# Mutating a minibinder against a Rathayibacter DUF6966 protein

The target was a DUF6966 domain-containing protein from Rathayibacter, possibly a single domain of it. Its site was mostly helical, with hydrophobic side chains lying among charged ones. Everything said here about structures and binding was computed, not measured.

Target sequence: MSIDIMRETLRSLEELFISGKDNFWASVMHSLLNELDASLHPEDISNLSRKIIHMYGGMGTFGDAIIYSNGKYPRELNNDLSLLRTQLYKIANHLA

Starting binder, 85 residues: MEEYERFLRFLERLAERFERDPSATSNEEILEEVIREVRKYVSPEKAEAFRQHARVLLRFAARRGPEGIREFLRVVGELVLFFLN

This is the structural model for those sequences.
Amino acid sequence: MSIDIMRETLRSLEELFISGKDNFWASVMHSLLNELDASLHPEDISNLSRKIIHMYGGMGTFGDAIIYSNGKYPRELNNDLSLLRTQLYKIANHLA
Amino acid sequence: MEEYERFLRFLERLAERFERDPSATSNEEILEEVIREVRKYVSPEKAEAFRQHARVLLRFAARRGPEGIREFLRVVGELVLFFLN
Repeated sequence: MSIDIMRETLRSLEELFISGKDNFWASVMHSLLNELDASLHPEDISNLSRKIIHMYGGMGTFGDAIIYSNGKYPRELNNDLSLLRTQLYKIANHLA
Repeated sequence: MEEYERFLRFLERLAERFERDPSATSNEEILEEVIREVRKYVSPEKAEAFRQHARVLLRFAARRGPEGIREFLRVVGELVLFFLN
């Protein structure tokens, strides 16, 4: 498995958070993309993958992130977020 | 794995057709062709789960134009691995 699926998943998440006007999580996804693109060795990918995994359990916020727009719950965006978040977790566990 | 190799050859043919005429096939048609092929190898439940994940990736990839669709077709070859037995 290559890093291409991780890159595409992170790009989709960044665009999703931008669409939902969540600047904090959009910037986190952008930073992870920069780290992925700057990786030179397999150990860099493994370390980044473990960092991503910790965002779900140890950090306590990404796993629970919800998009609200003007006090509303945009259902389609949050459904997409759920799918991409699950996908990213699976990819990170595979690459760690 | 023989099934995975068949799926990859299918994706190569689809990508070649897309390159010859990117406007001939809609995003929905691309997705349906991919899903039709995946259903040959996995249960209906796994094919539907794959559809849900692939549809989201395609939606965002399509925003980037033909280049995004090309990237999508390359990436679904990796995505399917999470749904094969």

The binder's third and fourth helices faced the site, which included target I5, L16, L83, L84 and I91 alongside D4, E8, R11, E15 and D80. Each round mutated the parent sequence, the best binder so far, which was replaced only when a variant improved on it.

## Round 1: V56->T

Binder V56, in helix 3, packed against target D80, L83 and L84. With V56->T, predicted affinity decreased. Threonine hydrogen-bonded to D80 and kept L84 but lost L83, suggesting that a hydroxyl was a poor trade for a methyl beside these leucines.

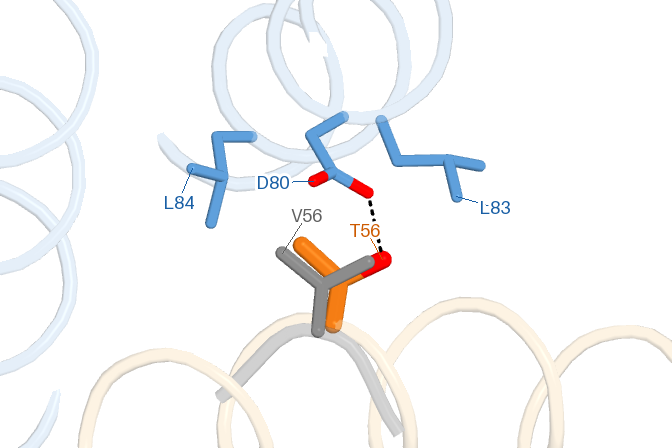
V56->T near target D80, L83 and L84, with the old side chain gray, the new one orange and target residues blue. Each close-up shows one of several predicted models, with close polar atoms joined by dashes; only those that persist from model to model count as bonds in the text.

## Round 2: H53->Q + R64->Q

In helix 3, H53 touched target L83 and hydrogen-bonded to Q87. R64 formed salt bridges with target E8 and E15 while lying against the like-charged R11. Modelled engagement of the target waned sharply. No reliable bound arrangement emerged. Losing the salt bridges was a plausible cause, though the mutations were not separated.

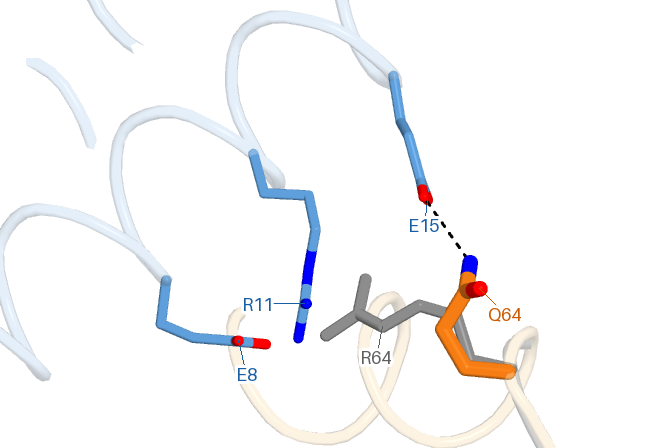
R64->Q with target E8, R11 and E15.

## Round 3: R59->L + F60->W

Also in helix 3, R59 paired with target E76 and D80, and F60 rested on S12, E15 and L16. Under these mutations, computed affinity hardly moved. Leucine only grazed D80, while tryptophan added packing on target S19 and L77 and a hydrogen bond to D80. Binder R55 also paired with D80, so gains may have balanced losses.

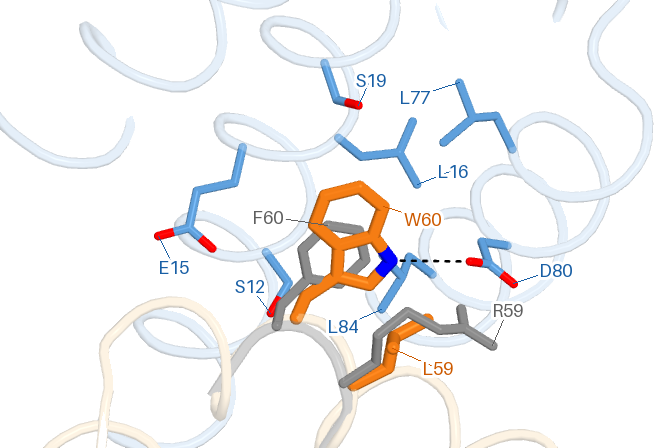
R59->L + F60->W with target S12, E15, L16, S19, L77, D80 and L84.

## Round 4: R64->L

This mutation changed only the arginine bridging target E8 and E15. Predicted affinity fell steeply. As with the glutamine variant, the binder found no convincing placement, which suggested that this acidic patch needed a positive partner.

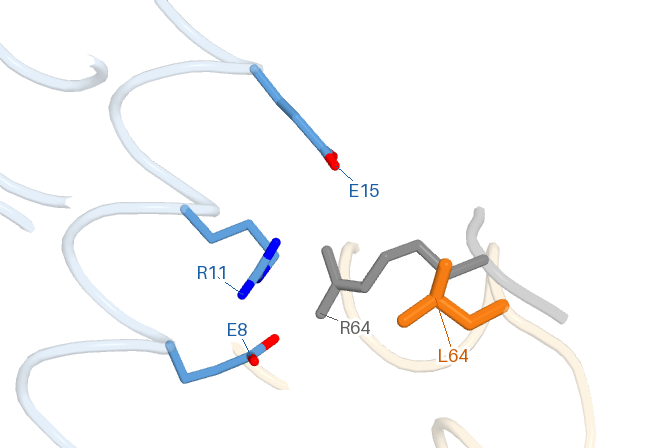
R64->L with target E8, R11 and E15.

## Round 5: V75->A

V75, in helix 4, sat against target D4, I5 and E8. Modelled engagement intensified, and the variant became the parent sequence. Alanine kept I5 and E8, binder L57 now packed on E8, and binder E78 traded its hydrogen bond with target S2 for bonds to the backbone of I3 and D4. The smaller side chain probably let the helices settle closer.

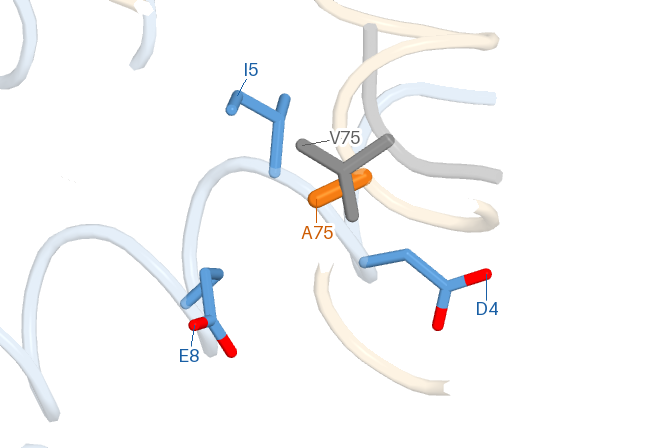
V75->A with target D4, I5 and E8.

## Round 6: L57->Y + A61->M

In helix 3, L57 packed on target E8, which A61 only brushed. Computed affinity moved far downward. Both replacements packed on E8, and tyrosine reached target Q87, but the binder lost contacts with target R11, E15 and S19. The combined bulk may have shifted the helix.

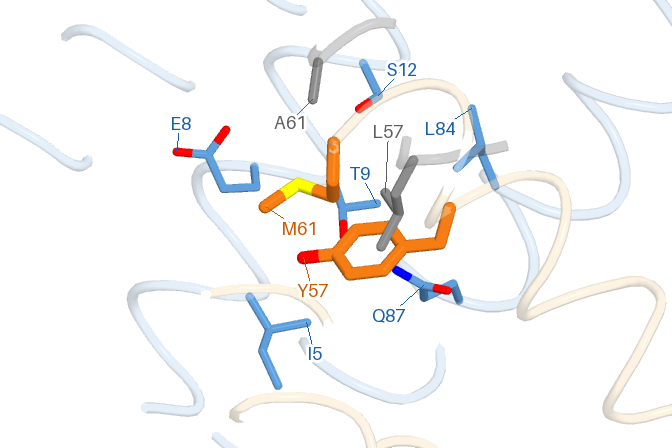
L57->Y + A61->M with target I5, E8, T9, S12, L84 and Q87.

## Round 7: R74->N

R74, in helix 4, made only glancing contact with target D4. Predicted affinity decreased. Asparagine touched D4 just as lightly, so the contacts did not explain the result, although longer-range attraction to the aspartate may have mattered.

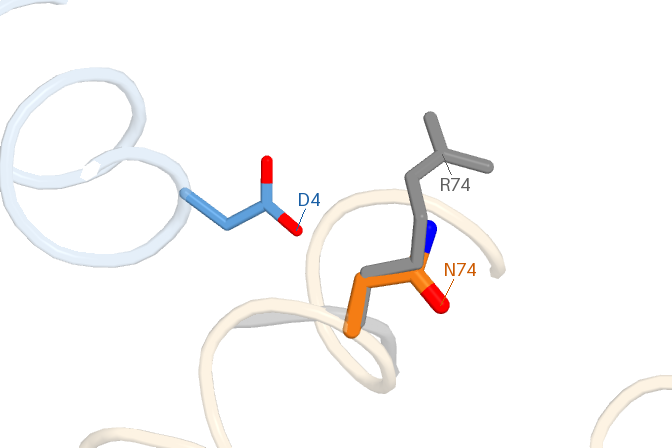
R74->N with target D4.

## Round 8: H53->V + E71->A

H53 contacted target L83 and Q87. E71, in helix 4, paired with target R11 but lay near the like-charged E8. Modelled engagement strengthened, and both mutations entered the parent sequence. Valine packed on Q87, alanine largely withdrew from E8 and R11, and binder Q52 and L57 gained packing on target L83 and L84, respectively. Better packing or relief of repulsion could have helped, but neither mutation was tested alone.

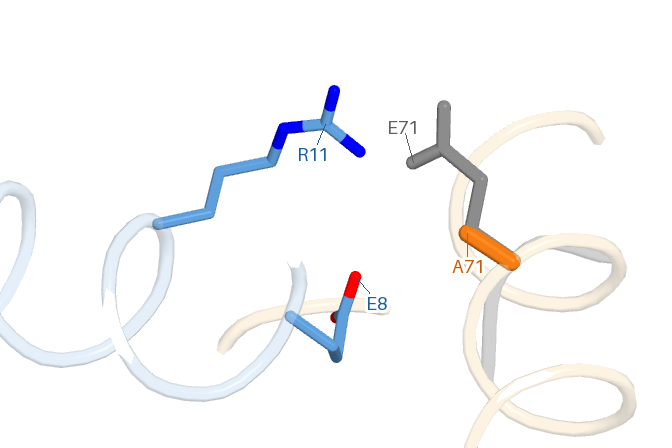
E71->A with target E8 and R11.

## Round 9: Q52->M + R59->Y

Q52, in helix 3, leaned on target L83, while R59 bridged E76 and D80. Computed affinity stayed about level. Methionine kept the L83 contact, and tyrosine found no lasting partner. Binder R55 again paired with target D80, perhaps compensating.

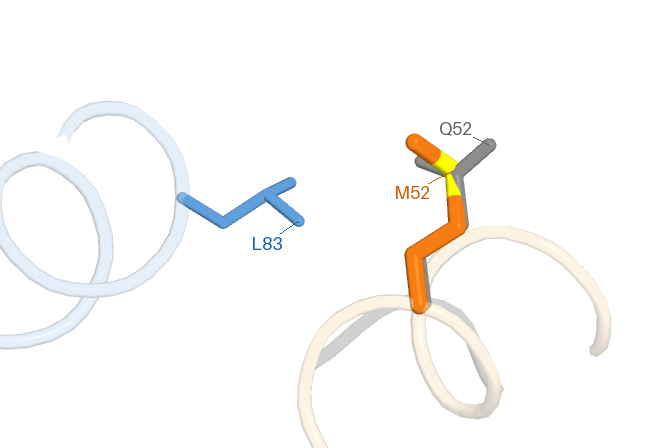
Q52->M with target L83.

## Round 10: R59->P

Here the arginine facing target E76 and D80 was changed alone. Predicted affinity stayed put, although proline usually strains a helix. P59 made no steady contact, and binder R63 lost its hydrogen bond to target S19. R55 paired with D80, as in every variant lacking R59, and probably made R59 replaceable.

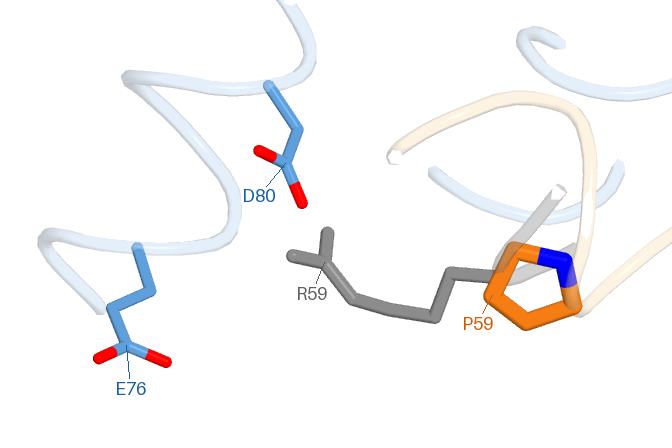
R59->P with target E76 and D80.

## Round 11: A49->Q

A49, in helix 3, had no persistent contact with the target. Modelled engagement was essentially unchanged. Glutamine made none either, as would be expected outside the interface.

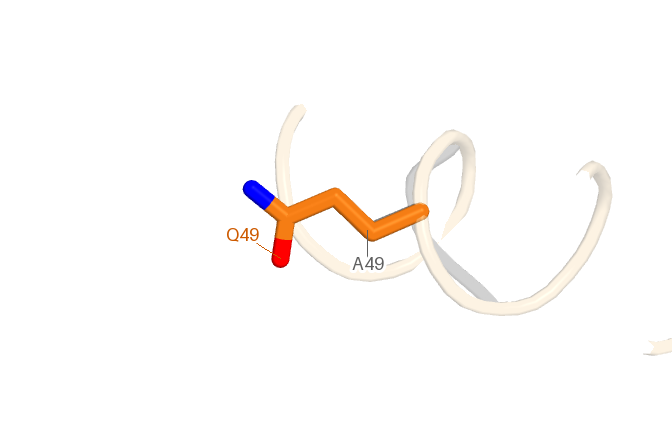
A49->Q, with no target residue close enough to be drawn.

## Round 12: L79->N

L79, in helix 4, packed on target I5 and Q87. Computed affinity dropped a long way. Asparagine kept I5 and hydrogen-bonded to target S2 but left Q87, and binder E78 lost its hold on I5 and the I3 backbone. A polar amide probably suited this hydrophobic spot poorly.

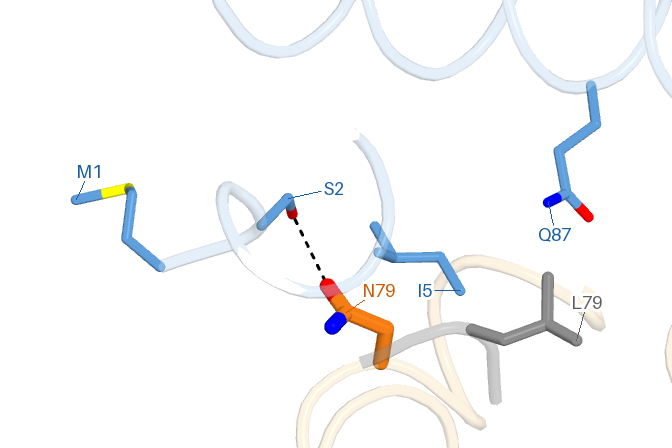
L79->N with target M1, S2, I5 and Q87.

## Round 13: R63->F + F83->K

R63, in helix 3, hydrogen-bonded to target S19, and F83, in helix 4, skimmed target Q87. Predicted affinity decreased greatly. Phenylalanine found no steady partner, and lysine sat near the positive target K90. Repulsion was a plausible cause, since the S19 bond had vanished harmlessly in other rounds, but neither mutation was isolated.

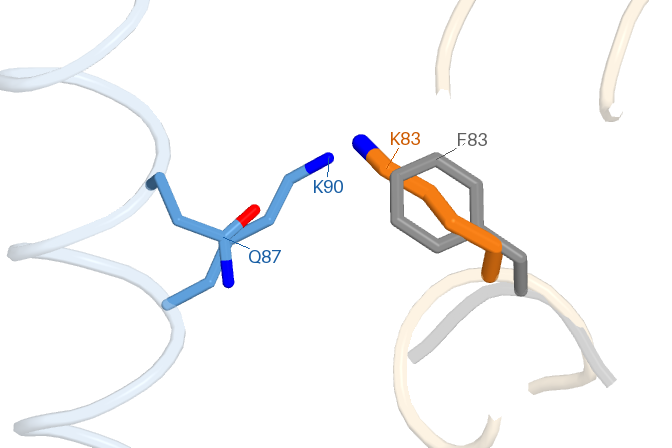
F83->K with target Q87 and K90.

## Round 14: F82->Q

F82, in helix 4, lay against target S2, K90, I91 and H94. Modelled engagement waned. Glutamine barely reached Q87, K90 and I91, and binder L79 lost Q87. The broad aromatic ring had probably covered this surface better than a flexible polar chain could.

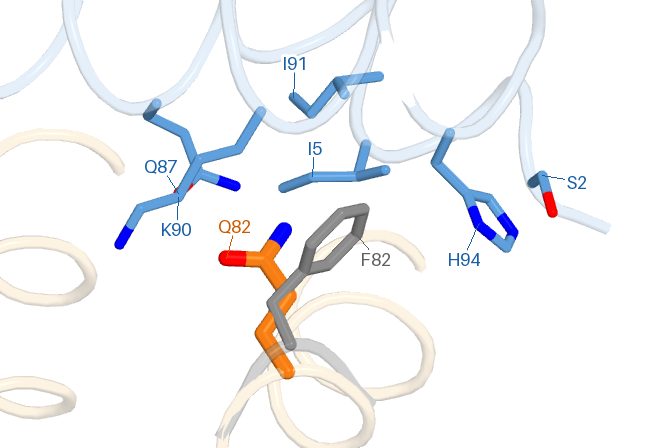
F82->Q with target S2, I5, Q87, K90, I91 and H94.

## Round 15: L57->S

L57 now spanned target E8 and L84. Under L57->S, computed affinity moved sharply downward. Serine only brushed E8, S12 and L84, probably leaving a gap. Together with round 6, this suggested that a medium-sized hydrophobic side chain fitted here.

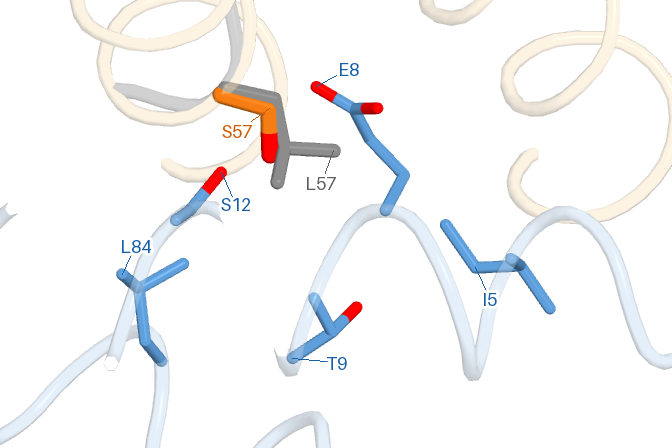
L57->S with target I5, E8, T9, S12 and L84.

## Round 16: A75->F

A75 nestled against target I5 and E8. Predicted affinity fell markedly. Phenylalanine touched the same residues, but binder E78 lost its bond to the target I3 backbone, and R63 and R74 lost S19 and D4, respectively. Since alanine had also outdone valine, space here was probably tight.

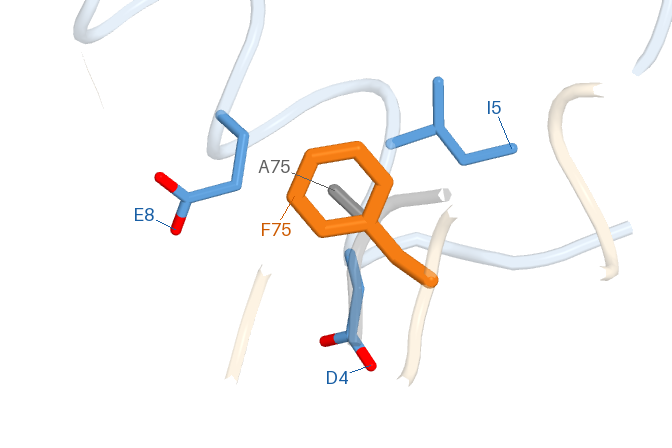
A75->F with target D4, I5 and E8.

## Round 17: V53->H + A71->K

V53 packed on target Q87, and A71 lay just within reach of E8 and R11. Modelled engagement weakened greatly. Histidine regained its original contacts, binder L57 lost target L84, and lysine placed a positive charge near R11. Either poorer packing or repulsion could have been responsible.

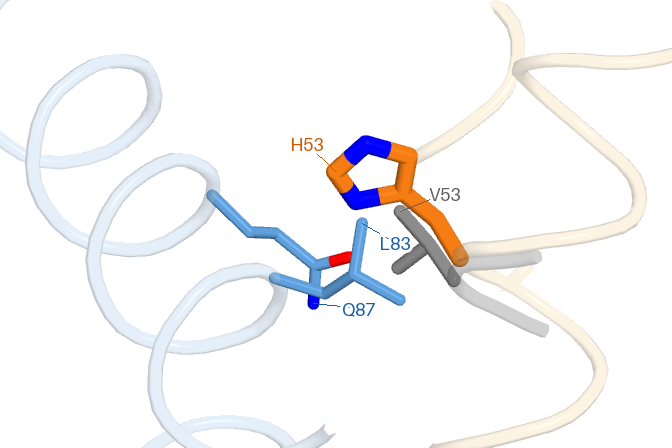
V53->H with target L83 and Q87.

## What this target wants from a binder

The best design came from round 8 and carried H53->V + E71->A + V75->A. It was predicted to bind far better than the starting binder, with a confidently modelled interface.

Final sequence: MEEYERFLRFLERLAERFERDPSATSNEEILEEVIREVRKYVSPEKAEAFRQVARVLLRFAARRGPEGIRAFLRAVGELVLFFLN

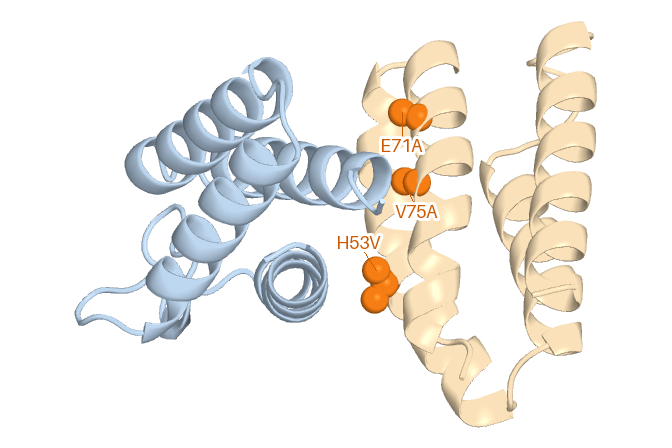
The final complex, with the target pale blue, the binder pale orange and side chains differing from the start shown as orange spheres.

On binder helix 3, the predictions favored arginine at 64 facing target E8, valine at 56 and leucine at 57 against target L84. An aromatic ring at 60 covered target S12, E15 and L16 in the best design. Position 49 tolerated change, as did 59, where binder R55 could take over target D80.

On helix 4, they favored a small residue at 75 and leucine at 79 against target I5, phenylalanine at 82 over target I91, and arginine at 74 near target D4. Binder E78 bonded to the target's N-terminal backbone, though it was never mutated. Valine at 53 and alanine at 71 were favored as a pair.

The predictions argued against neutralizing 64, enlarging 75, or putting polar side chains at 56, 57, 79 or 82. Less certainly, they disfavored added bulk at 57 and 61 together, and lysine at 71 or 83, beside target R11 and K90.